Reshaping a minibinder against neutrophil gelatinase-associated lipocalin

A lysine with aromatic neighbors marks the binding site on this target, neutrophil gelatinase-associated lipocalin isoform X1 from Laurasiatheria. The binder is a helical protein of 83 residues. Every structure and every effect on binding described here is computed, not measured.

Target sequence: MPLGLLWLGLSLLGALHTRAQDSTPSLIPAPPLFRVPLQPNFQPDQFQGKWYIVGLAGNAFKKEEQGQFKMYTTTYELKEDRSYNVTSTLLRDGRCVHWIRTFVPSSRPGQFTLGNIKGFPGVQSYTVQVATTNYNQFAMVYFKKVYKNQEYFKTTLYGRTKELTPQLKENFIHFAKSLGLTDEYILFPVPIDQCIDDQ

Starting binder: ESRSLREMRRIHREFVRAGGSSAADLQAVLYAAYFDPEEIIQRAYAVIQELEREKRRNGGRLSAEDEQLLRRLKQALERLERQ

Predicted starting complex, target first:
Amino acid sequence: MPLGLLWLGLSLLGALHTRAQDSTPSLIPAPPLFRVPLQPNFQPDQFQGKWYIVGLAGNAFKKEEQGQFKMYTTTYELKEDRSYNVTSTLLRDGRCVHWIRTFVPSSRPGQFTLGNIKGFPGVQSYTVQVATTNYNQFAMVYFKKVYKNQEYFKTTLYGRTKELTPQLKENFIHFAKSLGLTDEYILFPVPIDQCIDDQ
Amino acid sequence: ESRSLREMRRIHREFVRAGGSSAADLQAVLYAAYFDPEEIIQRAYAVIQELEREKRRNGGRLSAEDEQLLRRLKQALERLERQ
Repeated sequence: MPLGLLWLGLSLLGALHTRAQDSTPSLIPAPPLFRVPLQPNFQPDQFQGKWYIVGLAGNAFKKEEQGQFKMYTTTYELKEDRSYNVTSTLLRDGRCVHWIRTFVPSSRPGQFTLGNIKGFPGVQSYTVQVATTNYNQFAMVYFKKVYKNQEYFKTTLYGRTKELTPQLKENFIHFAKSLGLTDEYILFPVPIDQCIDDQ
Repeated sequence: ESRSLREMRRIHREFVRAGGSSAADLQAVLYAAYFDPEEIIQRAYAVIQELEREKRRNGGRLSAEDEQLLRRLKQALERLERQ
């Protein structure tokens, strides 16, 4: 790796970090895992299958971006070793794009780490925690990533269908706020038919 | 001008000022600014569409800076979609 690329990465990361710290606190701290609920008696087999992303919140999102986020899906498939093959499917420029990664079980049922983390440059840790789910209707999932010494987090409202009740959406808003987020960090991707209705 | 385009122009200016030139380097910077590939892809695609609309309105022309951003974003998306 050329030295210029290394200096570029360090310089850009420092500049982004400095700008975020120089403004009024704009990066909400990621809550530690022990403050995030964990689904009791997590059932890996029942969590499998397709989930629509009905809600999205986190310290890197803004509500005004809602119109540009089209609904996508994430499908969980258990592998022989009990890790998940995780495939996200989204619409881009009239084409269906697929992104595949592995979630490896970690210390508690319902907690995972990102497999093959060396394949994701700059990602120092990546943690997934299923906060709550009834398996056949909804799930709320917490993600924390440490990227070049900066903590990012998001939470998603998964639905087995594209539409969830107003009560479930309100529950998601309440959950996001319990993580330290406010309304301007919560958005609901726009439902679409293309790409995400295929098996 | 959308918020996404304004932010992407700012990120790209800082990237270039620091000596950046490749789509791979821009991809790394986008990981620092955004969360997962699916969010990066959607934001980058939205910016690409906005720049291409602007180019069409301007008779097929963009500033040199915006042409560089457009090219690098397209290349970064291709790299992300292959992962």

That lysine, target Lys154, initially forms salt bridges with the binder's Asp36, Glu38 and Glu39. Each round makes replacements in the best binder so far, called the reference, and is judged against it.

Round 1 combines Arg10Thr and Pro37Ser and is predicted to be severely damaging. In the reference, Pro37 rests against target Trp99, while Arg10 has no lasting partner. The variant cannot be placed reliably on the target. Proline may help shape the start of the binder's third helix, but neither replacement is tested alone.

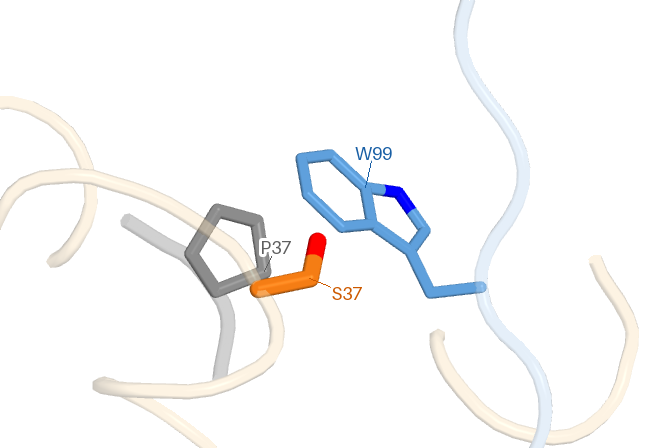
Pro37Ser beside target Trp99, with the old side chain gray, the new one orange and the target residue blue. Each close-up shows one of several predicted models, with close polar atoms joined by dashes; a bond that most other predictions lack is treated as absent in the text.

Round 2, Ser4Ile with Glu39Asp, is computed to be favorable. Position 4 trades a hydrogen bond to target Gln68 for packing against Glu65 and Gln68. The shorter Asp39 loses target Phe69 and Tyr72 but keeps Phe61 and the Lys154 salt bridge. The binder's first helix also picks up leucines near the target's N-terminus. Added nonpolar contact may explain the gain, and both replacements enter the reference.

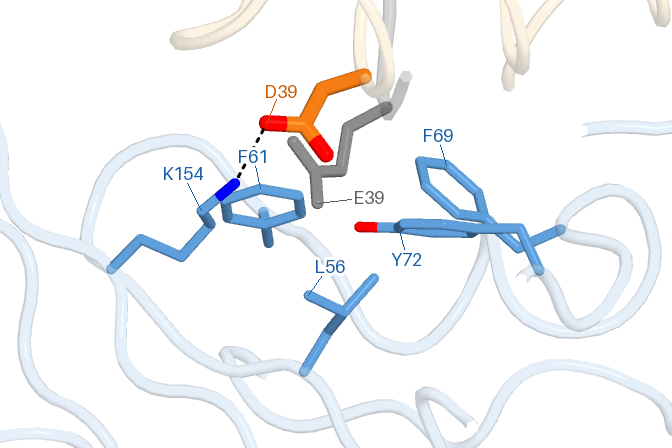
Glu39Asp with target Phe61, Phe69, Tyr72 and Lys154.

In round 3, Ala46Arg and Leu77Arg are computed to be strongly unfavorable. Position 46 still touches target Gln68. Arg77 gains a salt bridge to target Asp93 but puts positive charge beside target Arg92, where leucine offers a neutral surface. Repulsion may outweigh the new pairing.

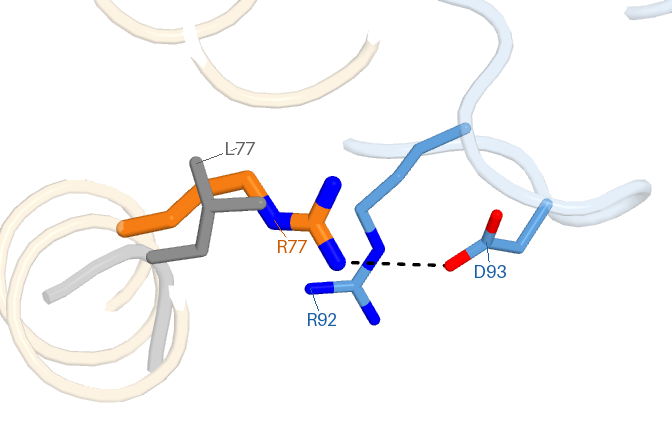
Leu77Arg beside target Arg92 and Asp93.

Round 4 pairs Ala28Ser with Phe35Tyr and is predicted to be highly damaging. Position 28 keeps its backbone hydrogen bond to target Tyr147. Tyr35 makes new hydrogen bonds around target Asn59 but leaves the rings of Tyr126 and Phe143. Satisfying its hydroxyl plausibly draws it out of a better aromatic fit.

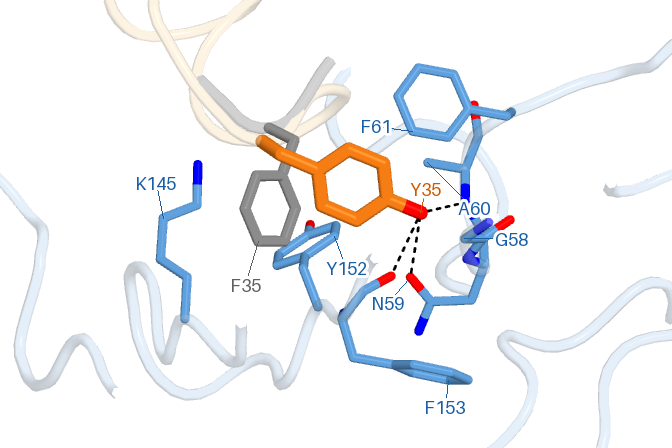
Phe35Tyr among target Asn59, Phe61, Tyr152 and Phe153.

Round 5 introduces Phe15Met, Glu38Val, Gln42Trp and Glu81Gln, a set computed to be very unfavorable. Val38 cannot form glutamate's salt bridges to target Arg101 and Lys154, and Gln81 loses the bridge to target Arg92. Trp42 gives up a hydrogen bond to the target's Lys70 backbone, while Met15 leaves target Leu5 and Leu8. Removing acids from this basic surface is a likely cost.

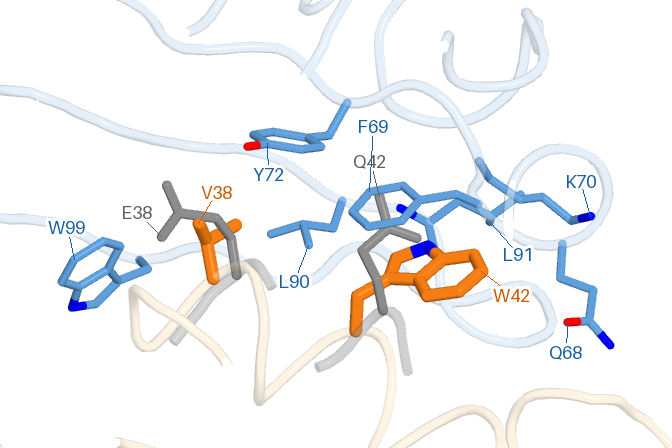
Glu38Val and Gln42Trp with target Phe69, Lys70, Tyr72 and Trp99.

Glu7Asp, Ala33His, Pro37Leu and Arg43Lys, in round 6, are together predicted to be severely damaging. Asp7 sits near the like charge of target Glu65. Lys43 retains the salt bridge to that glutamate but loses target Phe61. His33 still grazes target Ala60, and Leu37 still meets Trp99. Repulsion, reduced packing or the loss of proline's rigidity could each contribute.

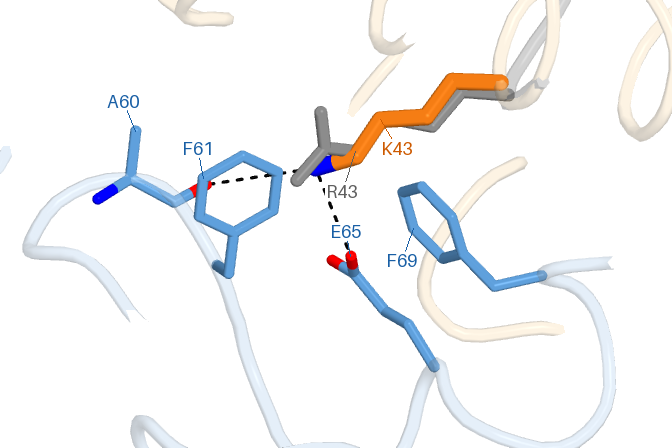
Arg43Lys with target Ala60, Phe61, Glu65 and Phe69.

Round 7 tries Glu7Ser, Gln42Asn, Arg43Lys and Ala46Leu, and is computed to be strongly unfavorable. Ser7 only brushes target Glu65, and Leu46 stays against Gln68. The shorter Asn42 keeps its hydrogen bond but no longer reaches target Leu90. Lys43 loses target Ala60 and Phe61, suggesting that its charge cannot stand in for arginine's flat, hydrogen-bonding tip.

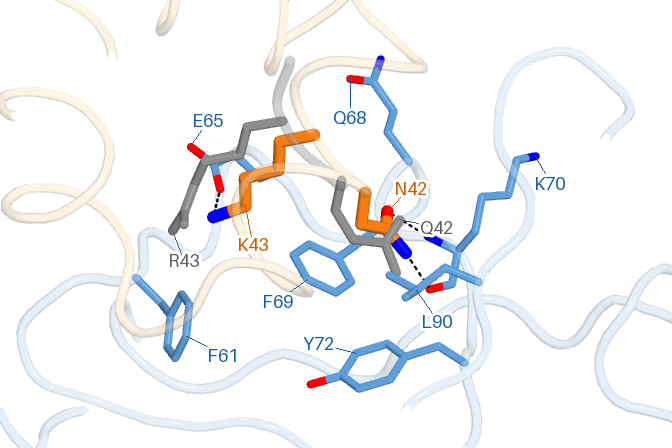
Gln42Asn and Arg43Lys with target Phe61, Glu65, Lys70 and Leu90.

Round 8 makes one replacement, Asp39Asn, which is predicted to be highly damaging. Asparagine still touches target Phe61 and forms hydrogen bonds to Tyr72 and Lys154, but the salt bridge is gone. Because the two side chains are nearly the same size, the comparison points to the negative charge as what matters.

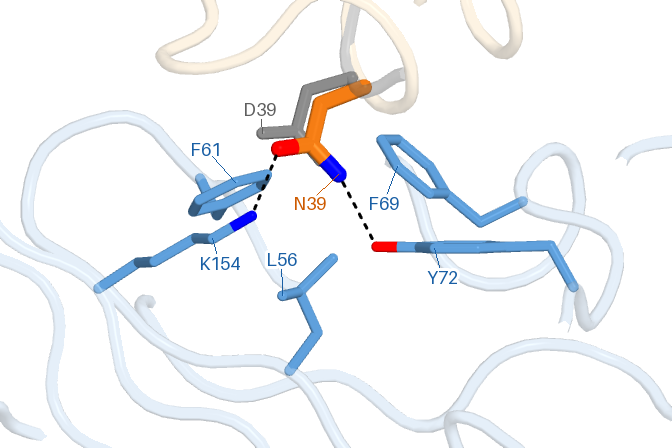
Asp39Asn with target Phe61, Tyr72 and Lys154.

Arg43Val, alone in round 9, is computed to be unfavorable. Valine keeps contact with target Phe69 but loses Phe61, the Glu65 salt bridge and the hydrogen bond to the Ala60 backbone. The binder also shifts, so arginine's long reach probably helps fix its position.

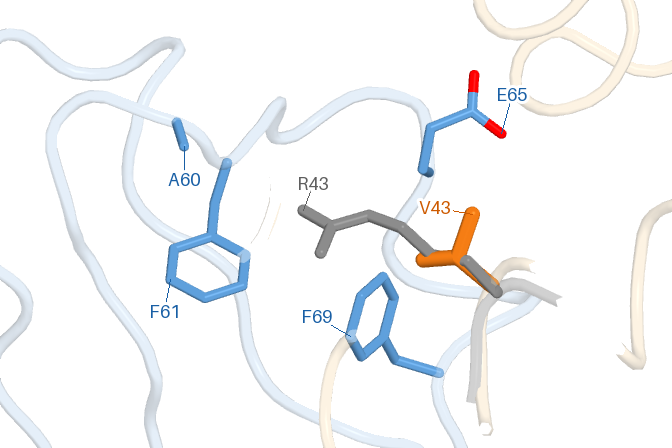
Arg43Val with target Ala60, Phe61, Glu65 and Phe69.

Round 10 brings Gly20Glu, Tyr31Phe, Ala33Gly and Asp36Ser, and is predicted to be severely damaging. No dependable bound arrangement emerges, leaving only the old contacts to interpret. Gly20 and Ala33 scarcely meet the target, Tyr31 lies against its Tyr147, and Asp36 bonds to its Tyr126 and Lys154. Losing that acid is one suspect, and a flexible glycine within a helix is another.

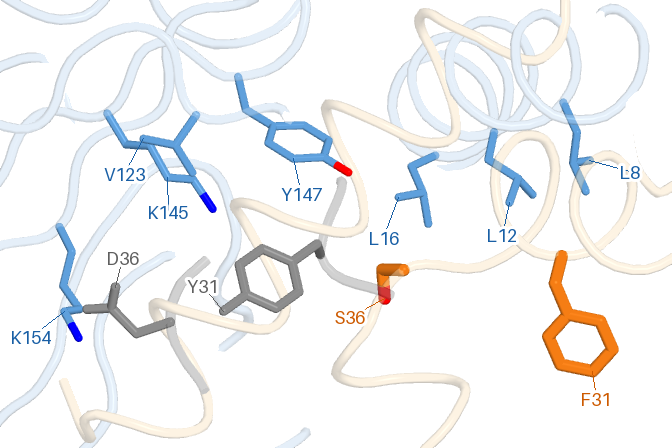
Tyr31Phe and Asp36Ser, laid onto the reference's pose, with target Lys145, Tyr147 and Lys154.

In round 11, Arg10Glu with Tyr31Asp is computed to be unfavorable. Glu10 gains a salt bridge to target Arg19, while Asp31 preserves the backbone hydrogen bond to target Lys145 and contact with Tyr147. These contacts do not readily explain the decline.

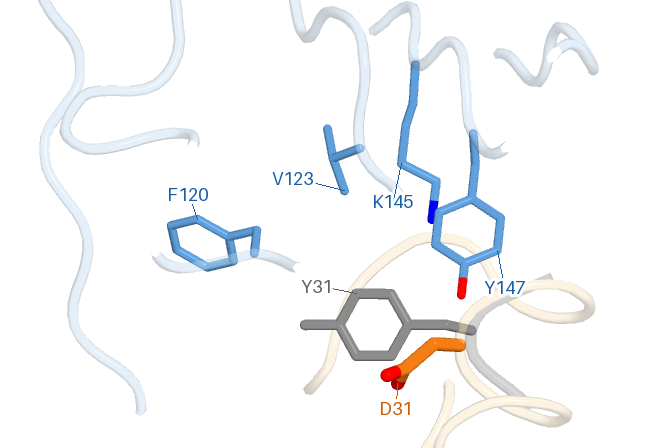
Tyr31Asp with target Phe120, Val123, Lys145 and Tyr147.

Round 12 tests Ala33Arg, which is predicted to be advantageous and joins the reference. Like alanine, arginine only grazes target Ala60, so the benefit may be indirect. Elsewhere, binder Arg3 pairs with target Glu64, and binder Tyr31 meets target Val123. The first helix loses the target's N-terminal leucines, as it does in several rejected variants, so those contacts appear dispensable.

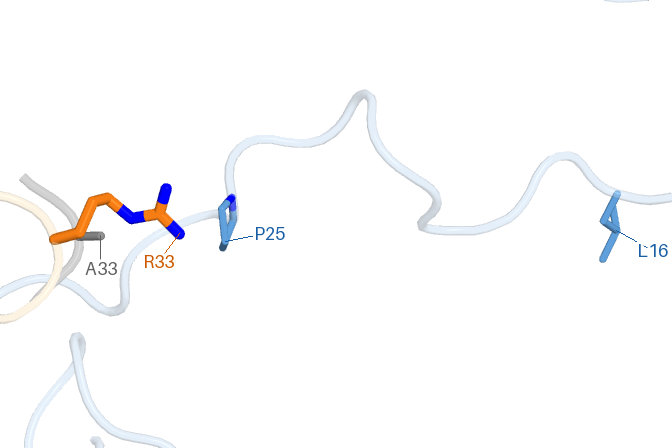
Ala33Arg with target Leu16 and Pro25.

Gln42Trp and Leu77Gln, in round 13, are computed to be very unfavorable. Gln77 stays against target Arg92 and adds a hydrogen bond. Trp42 spreads over target Glu65, Gln68 and Phe69 but forfeits Leu90 and the Lys70 backbone bond, while binder Arg43 loses Phe69. Together with round 5, this suggests that a bulky ring fits poorly at position 42.

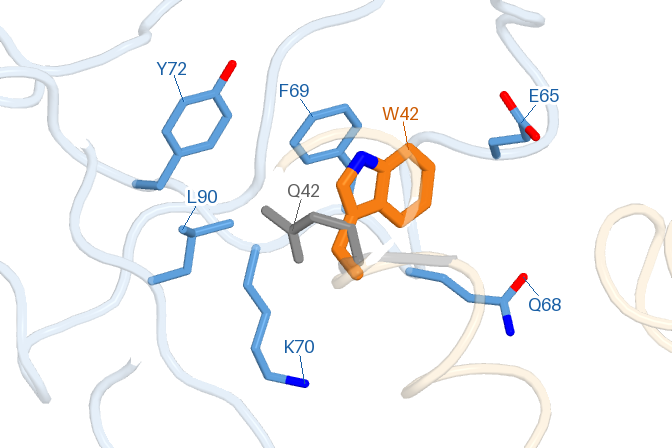
Gln42Trp with target Glu65, Gln68, Phe69, Lys70 and Leu90.

Round 14 combines Arg3Tyr, Pro37Lys, Ile41Phe and Tyr45Asp, and is computed to be favorable. Tyr3 exchanges a salt bridge for packing along target Lys62, Glu64 and Glu65. Phe41 lies against target Arg92 and Trp99, whose flat groups suit a ring, whereas isoleucine makes only glancing contact. Lys37 keeps target Trp99, so proline is not essential here. Asp45 loses target Asp93 but remains beside the oppositely charged Arg92. All four pass into the reference, with their individual contributions unresolved.

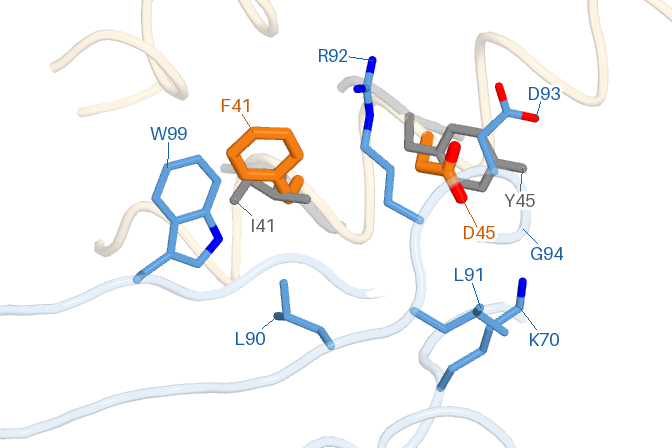
Tyr45Asp and Ile41Phe with target Leu90, Arg92, Asp93 and Trp99.

Round 15 applies Tyr3Ala, Asp25Glu, Asp39Glu and Asp45Tyr, and is predicted to be damaging. Ala3 retains only target Glu64, and position 25 has no steady partner before or after. Glu39 regains target Phe69 and Tyr72, and Tyr45 regains Asp93. Restored hydrogen bonds thus guarantee nothing, and the packing lost at position 3 may outweigh them.

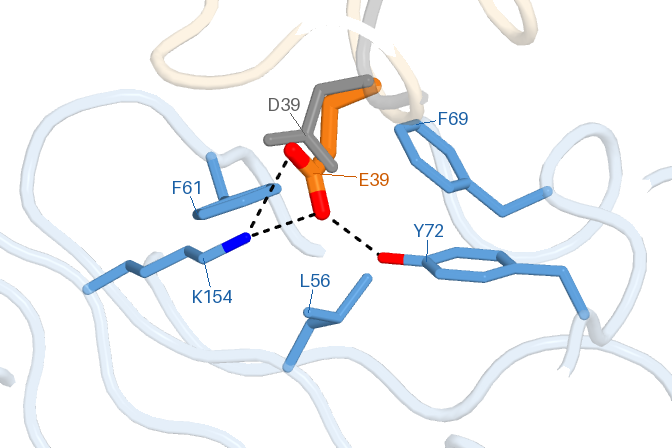
Asp39Glu with target Phe61, Phe69, Tyr72 and Lys154.

In round 16, Ser2Gln, Ile4Asn, Asp25Val and Arg43Phe are computed to be strongly unfavorable. Gln2 and Asn4 leave target Gln68 for Glu64, while Val25 remains unengaged. Phe43 keeps target Phe61 and Phe69 but cannot supply arginine's salt bridge or hydrogen bond. The binder shifts, as it does with valine there, suggesting that packing alone is insufficient at position 43.

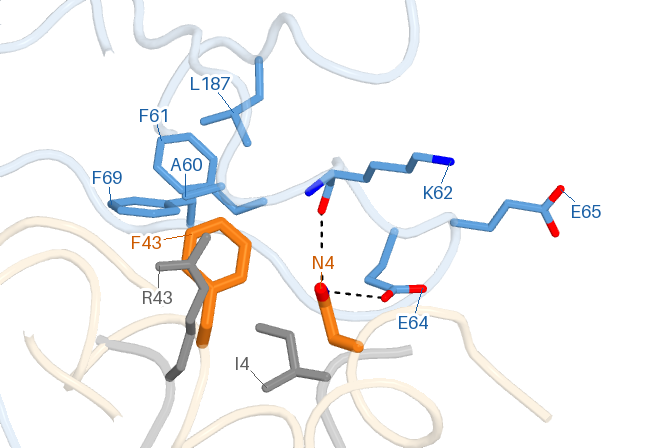
Arg43Phe and Ile4Asn with target Phe61, Glu64, Glu65 and Phe69.

The best design overall comes from round 14 and carries Arg3Tyr, Ser4Ile, Ala33Arg, Pro37Lys, Glu39Asp, Ile41Phe and Tyr45Asp. Its predicted binding is far better than that of the starting binder, and its interface is modelled with confidence.

Final binder: ESYILREMRRIHREFVRAGGSSAADLQAVLYARYFDKEDIFQRADAVIQELEREKRRNGGRLSAEDEQLLRRLKQALERLERQ

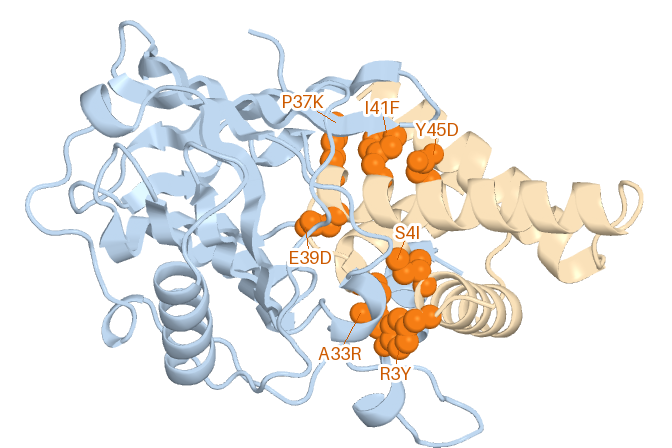
The final complex, with the target pale blue, the binder pale orange and side chains that differ from the start as orange spheres.

Against this target, the predictions favor an interface centered on binder positions 35 to 43. They prefer phenylalanine at 35 among the target's aromatic rings, and acids at 36, 38 and 39 facing target Lys154 and Arg101, with the clearest evidence for the charge at 39. Glutamine suits position 42, where it reaches the target backbone, and arginine suits 43, where it combines packing, a hydrogen bond and a salt bridge.

Around that core, Arg33 is favored in its own right, while larger packing side chains at 3, 4 and 41 and an acid at 81 are supported only in combination. The predictions argue against neutralizing the interface acids or replacing Arg43 and, less directly, against a hydroxyl on the ring at 35, tryptophan at 42 and positive charge at 77 beside target Arg92.